The target is the UPF0342 protein MGAS2096_Spy0691 of Streptococcus pyogenes: MSQEIYDYANQLERAVRALPEYQKVLEVKEAIQADASASELFDEFVAMQEKIQGMMQSGQMPTAEEQTSIQELSQKIEANDQLKAYFEAQQALSVYMSDIERIVFAPLKDLVK

The starting binder is a nanobody (VHH): EVQLVESGGGVVQPGRSLRLSCAASGFTVSSFEMHWVRQAPGKGLEWIGWIRRDGLTDYNPSLKSLVTISRDDSTNTLYLQMNSLRAEDTAIYYCARPSEGLGPFFLEYWGKGTLVTVSS

Predicted structure:
Amino acid sequence: MSQEIYDYANQLERAVRALPEYQKVLEVKEAIQADASASELFDEFVAMQEKIQGMMQSGQMPTAEEQTSIQELSQKIEANDQLKAYFEAQQALSVYMSDIERIVFAPLKDLVK
Amino acid sequence: EVQLVESGGGVVQPGRSLRLSCAASGFTVSSFEMHWVRQAPGKGLEWIGWIRRDGLTDYNPSLKSLVTISRDDSTNTLYLQMNSLRAEDTAIYYCARPSEGLGPFFLEYWGKGTLVTVSS
Repeated sequence: MSQEIYDYANQLERAVRALPEYQKVLEVKEAIQADASASELFDEFVAMQEKIQGMMQSGQMPTAEEQTSIQELSQKIEANDQLKAYFEAQQALSVYMSDIERIVFAPLKDLVK
Repeated sequence: EVQLVESGGGVVQPGRSLRLSCAASGFTVSSFEMHWVRQAPGKGLEWIGWIRRDGLTDYNPSLKSLVTISRDDSTNTLYLQMNSLRAEDTAIYYCARPSEGLGPFFLEYWGKGTLVTVSS
């Protein structure tokens, strides 16, 4: 009985991996890793995102100079077809995952009501 | 067209509570991580907190006991509840939405802000 819930969880994990959106993210991520300029820009984005997240968790926001750097980075990403495709695919996958989380956690939300 | 319009600001006495609204149009508010940010006179921007797509919230540690972020999906509106207001809470309050596809921290769209003045 309790093993069935883990079987369902494993089936869901496999279904997520089979999503066209998931496969698209993998495909484009490999292409980025093979392109030195795309890979460098991707690493710059990841570093900036981690920095901003750390600032926000301490209650801070980027300075005006950092905001300019963020804008410039965003423009470079939008001009790079591979990065644009990656983030579009990630957004599509994120919507799917958010819906799954809502469904899976609904029973727990009901218990707290 | 993405638009964010804050409202509910004004002059309030210390110790009172105030709820700010952020009316969103051009997108569904529950589809993005939505943020509240404020700027006190002569100071830099200060992050207040966010509400994630799944409805969970996280806050600036120094404000956590004083603020609550919520949203109403039926009216496409984001809220900031502020309690026990102090003079240092005087600021322009903004709601913000991240860029599509660049994760939750690259804030691209901002409202014009609503001024809250805490004064006796």

The site is largely helical. With each chain numbered sequentially, binder CDR3 residues L102, F105, F106 and L107 cover a mostly hydrophobic surface that includes target F45, I52, M56, I77 and F87. The binder framework meets a target loop at G59 and M61, while CDR2 lies beside target Q91, S94 and E101. All structures, and all gains, losses and neutral effects described here, are computed rather than measured.

The first trial, P104->L in CDR3, reduces predicted binding. The proline only grazes target Q49, yet the leucine variant cannot be placed with confidence. Proline may matter more for shaping the loop than for touching the target.

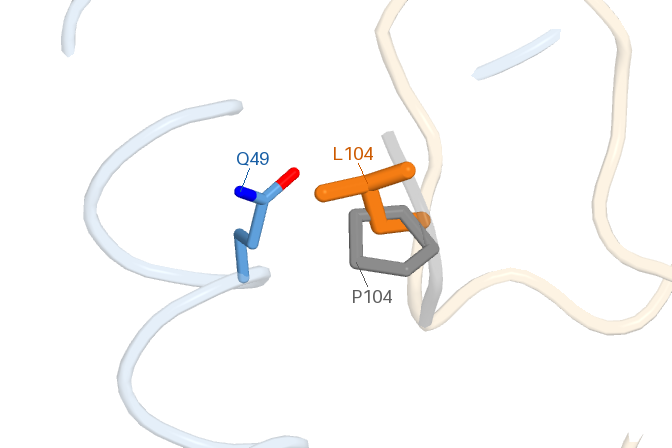
P104->L overlaid on the parent's pose near target Q49, with the old side chain gray, the new one orange and target residues blue. These views use one predicted model apiece and draw its polar contacts as dashes; the description keeps to bonds found in a majority of the models.

Predicted binding also falls with F105->H in CDR3. The phenylalanine rests against target I52, Q53 and M56, whereas histidine yields no reliable pose. A smaller, more polar ring probably suits this patch less well.

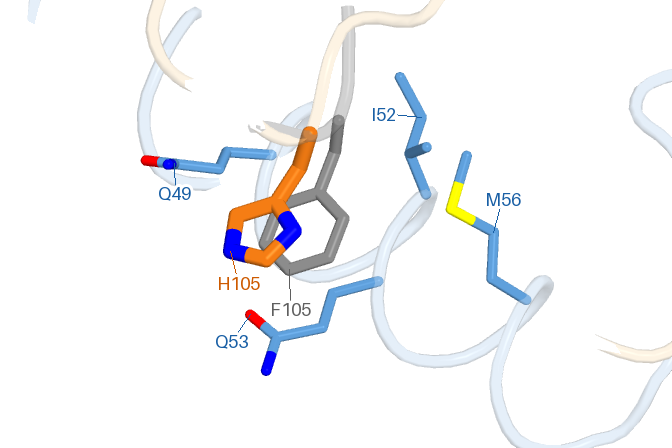
Binder F105->H beside target Q49, I52, Q53 and M56.

With G101->K in CDR3, predicted binding is essentially unchanged. Glycine scarcely reaches target F87 and Q91, while lysine forms a salt bridge with target E78. Binder R53 loses its hydrogen bond to target Q91, which may offset the gain. The starting design remains the parent.

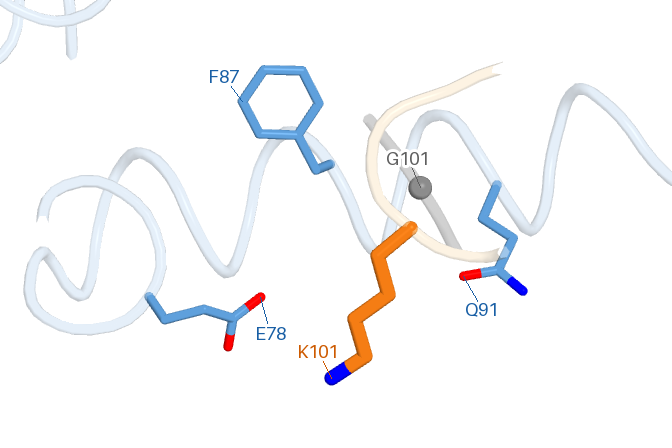
Binder G101->K near target E78, F87 and Q91.

The mutation P104->Q reduces predicted binding. The light contact with target Q49 gives way to an uncertain pose. Since polar and hydrophobic replacements both fare worse, proline's restricted backbone is the likelier asset.

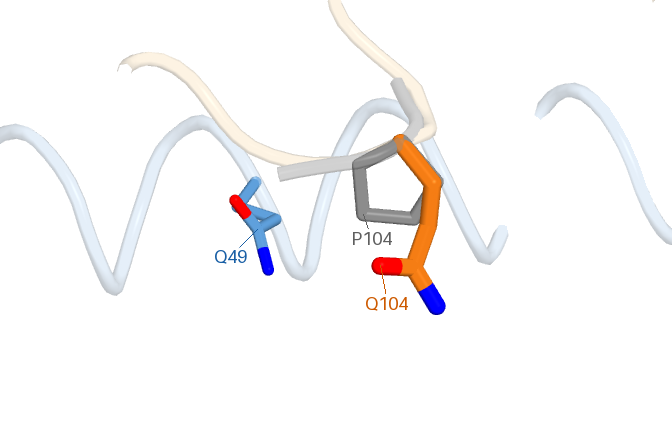
P104->Q overlaid on the parent's pose near target Q49.

When CDR3 receives L102->N, predicted binding is reduced. Leucine sits among target F45, S74, I77 and F87, and no dependable arrangement emerges with asparagine. Burying an amide among these mostly nonpolar groups is presumably costly.

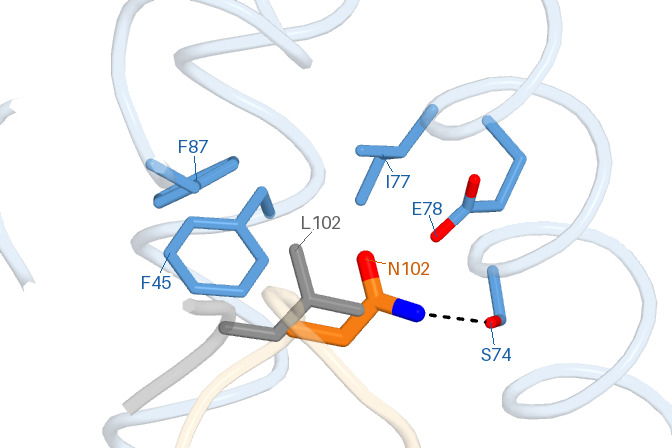
L102->N among target F45, S74, I77, E78 and F87.

At the neighbouring position, G103->R lowers predicted binding. Glycine just brushes target Q49, and the arginine variant's placement is unresolved. The loop may lack room for a long side chain, or need backbone angles that favor glycine.

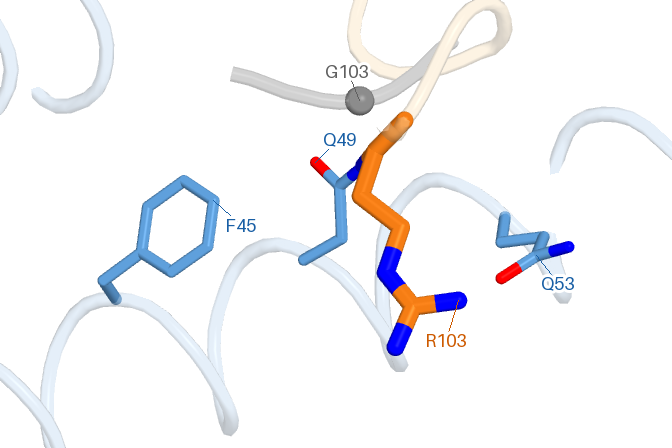
G103->R near target F45, Q49 and Q53.

The binder mutation F105->E reduces predicted binding. Without the ring against target I52, Q53 and M56, the complex is no longer modelled confidently. As with histidine, the likely cause is lost nonpolar surface, here compounded by a charge.

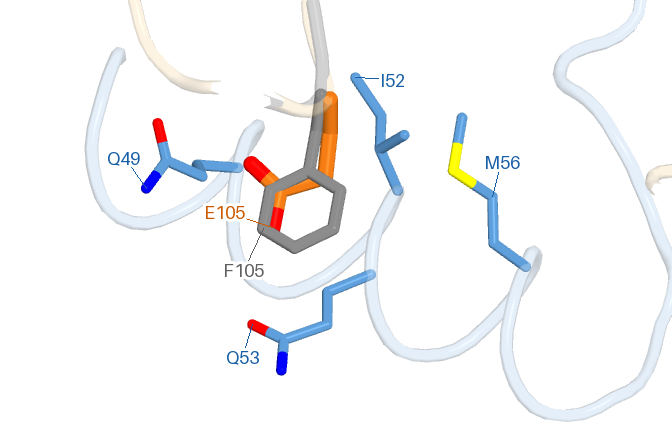
Binder F105->E overlaid on the parent's pose beside target Q49, I52, Q53 and M56.

At the same position, F105->Y improves predicted binding. Tyrosine retains the contacts with target I52, Q53 and M56, adds Q49 and hydrogen bonds to Q53. Binder H35 also meets target M56, although binder R53 loses its bond to target Q91. Unlike histidine or glutamate, tyrosine appears to supply a polar group without sacrificing the large ring. This variant becomes the parent.

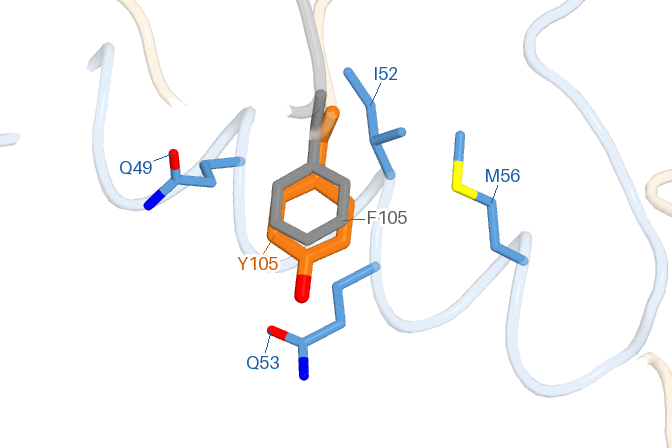
Binder F105->Y beside target Q49, I52, Q53 and M56.

Against this parent, L102->F reduces predicted binding. Phenylalanine keeps leucine's contacts with target F45, I77 and F87 and adds S74. Binder F106 gains target Q49, but binder Y105 loses target M56. Taken with the asparagine result, this suggests that the pocket selects for shape as well as hydrophobicity.

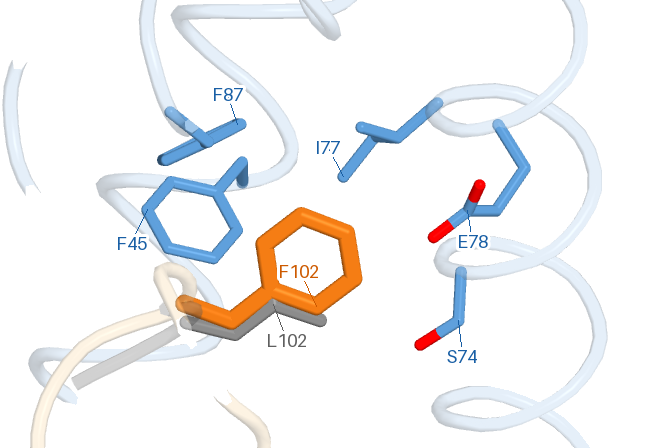
L102->F among target F45, S74, I77, E78 and F87.

The CDR3 mutation S99->H leaves predicted binding about the same. Serine has no consistent target partner, whereas histidine lies against target E78 and hydrogen bonds to it. Binder L107 meanwhile loses target M56, possibly cancelling the benefit, and the mutation is not kept.

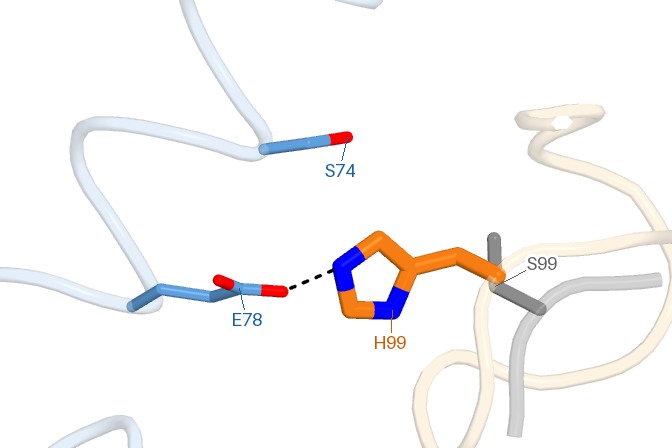
S99->H near target S74 and E78.

With G101->L in CDR3, predicted binding is improved. Where glycine only skimmed target F87 and Q91, leucine contacts target E78, K84 and F87. Elsewhere, binder R52 gains a salt bridge with target E101 and binder F106 reaches target Q49, while binder Y105 loses target M56. Lysine was neutral in the earlier parent, so nonpolar packing may be worth more here than a charge pair. Leucine is carried forward.

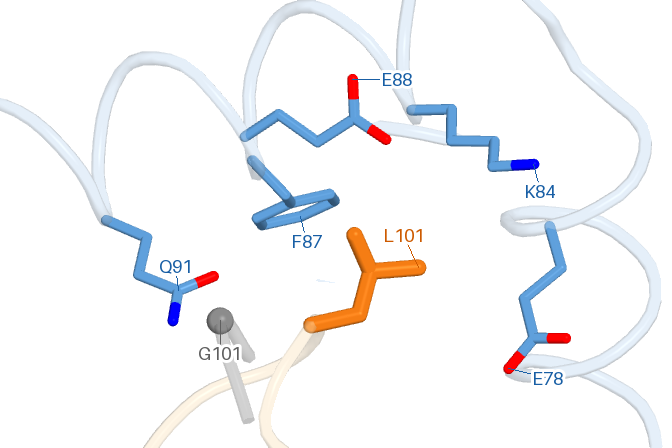
Binder G101->L among target E78, K84, F87, E88 and Q91.

In CDR2, R53->L has no appreciable effect on predicted binding. Arginine's hydrogen bond to target S94 disappears, and leucine finds no lasting partner. Target E101 loses both its salt bridge with binder R52 and its unfavorable proximity to binder D54, changes that may balance. The parent keeps arginine.

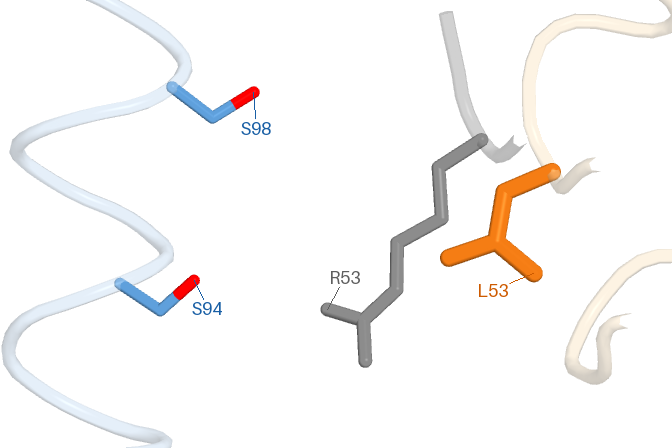
R53->L near target S94 and S98.

After D54->Y in CDR2, predicted binding is again much the same. Aspartate places a negative charge near target E101, whereas tyrosine contacts target E101 and R102 and makes a backbone hydrogen bond with target K109. Binder L56 also reaches target F105. These apparently favorable contacts do not explain the neutral result, and tyrosine is not retained.

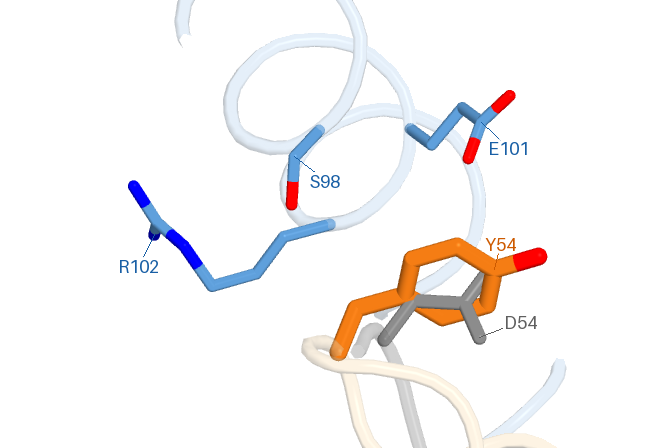
D54->Y beside target S98, E101 and R102.

The CDR2 mutation R52->K leaves predicted binding effectively unchanged. Lysine does not maintain arginine's salt bridge with target E101, although binder Y105 regains target M56. The bridge seems dispensable in this parent, which stays as it is.

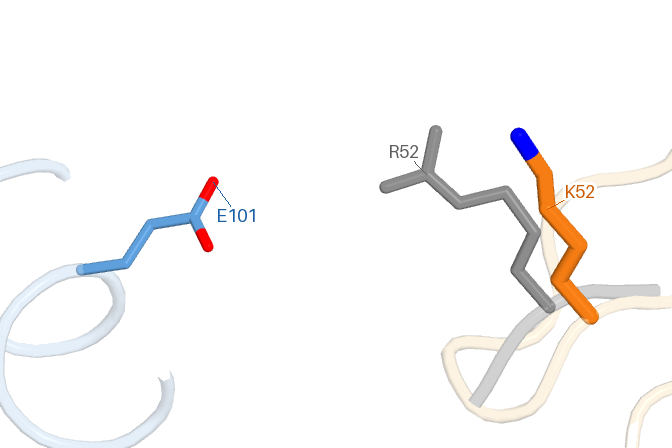
R52->K near target E101.

With D54->S, predicted binding is greatly improved. In place of aspartate's like charge, serine offers target E101 a hydrogen bond and fits against both it and target R102. Binder R53 now lies along target S94 and S98, and binder L56 meets target E101. Tyrosine also removed the charge, so the advantage probably depends on a small polar side chain that lets CDR2 settle against the helix. This variant becomes the parent.

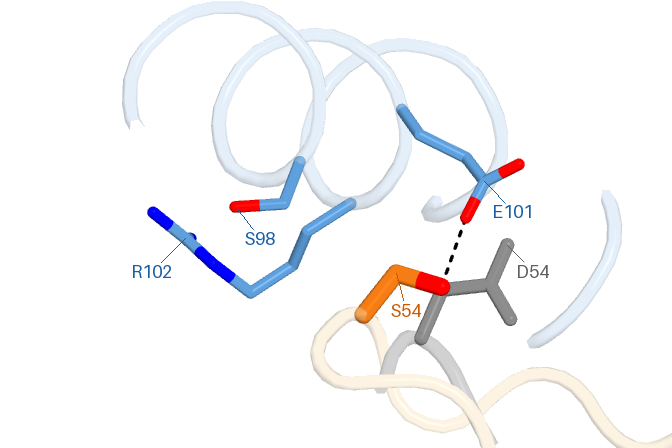
D54->S beside target S98, E101 and R102.

Nearby in CDR2, L56->K reduces predicted binding. Leucine touches target E101 and F105, but lysine keeps only the latter contact and forms no salt bridge with the glutamate. Branched, nonpolar bulk appears more useful here than a complementary charge.

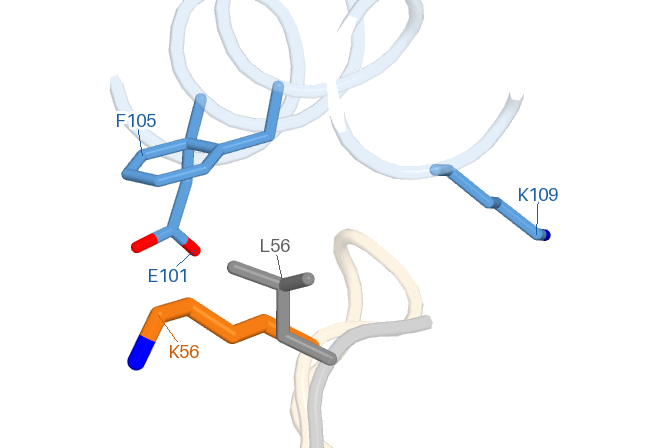
L56->K near target E101, F105 and K109.

Predicted binding is likewise reduced by R52->S. The salt bridge with target E101 dwindles to a marginal contact. Because lysine lost that bridge without penalty, length or positive charge may be what counts, or the bridge may matter more once binder S54 is present.

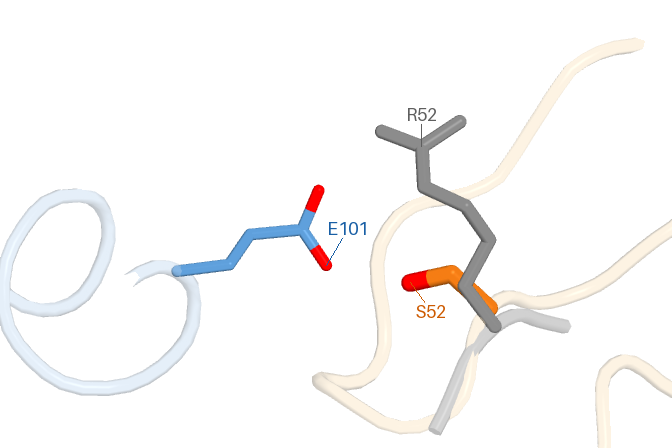
R52->S near target E101.

The mutation S54->Q sharply reduces predicted binding. Glutamine still touches target R102 but loses serine's packing and hydrogen bond with target E101. Binder R53 no longer rests on target S94 and S98, nor binder L56 on target E101. The longer side chain plausibly prevents the close approach that serine allows.

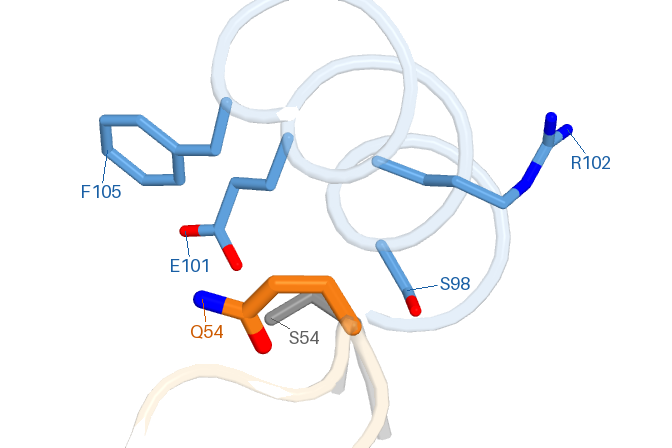
S54->Q beside target S98, E101, R102 and F105.

The best design combines D54->S, G101->L and F105->Y, with a confidently modelled interface and predicted binding greatly improved over the start: EVQLVESGGGVVQPGRSLRLSCAASGFTVSSFEMHWVRQAPGKGLEWIGWIRRSGLTDYNPSLKSLVTISRDDSTNTLYLQMNSLRAEDTAIYYCARPSELLGPYFLEYWGKGTLVTVSS

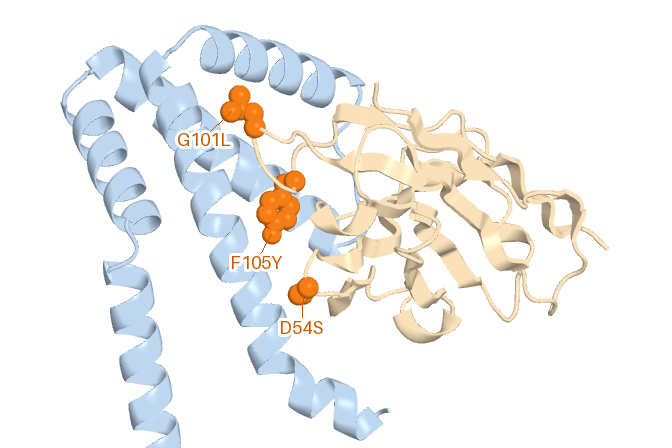
The whole final complex, with the target pale blue, the binder pale orange and side chains that differ from the start as orange spheres.

Against this target, the predictions favor a hydrophobic, closely fitted CDR3. Binder L101 and L102 cover the region around target F87, binder Y105 joins aromatic packing to a hydrogen bond with target Q53, and binder G103 and P104 probably maintain the loop's shape. Binder F106 and L107 extend this surface, and framework V37, L45, W47 and W110 surround target M61, although no trial tests these positions. In CDR2, the predictions favor a long basic residue at 52, a small hydrogen-bonding one at 54 and leucine at 56, all gathered around target E101.

They disfavor replacing binder G103 or P104, a polar or aromatic residue at 102, histidine or glutamate at 105, an acidic or long side chain at 54, serine at 52 and lysine at 56. Added polar contacts alone, such as those to target E78, do not reliably improve predicted binding.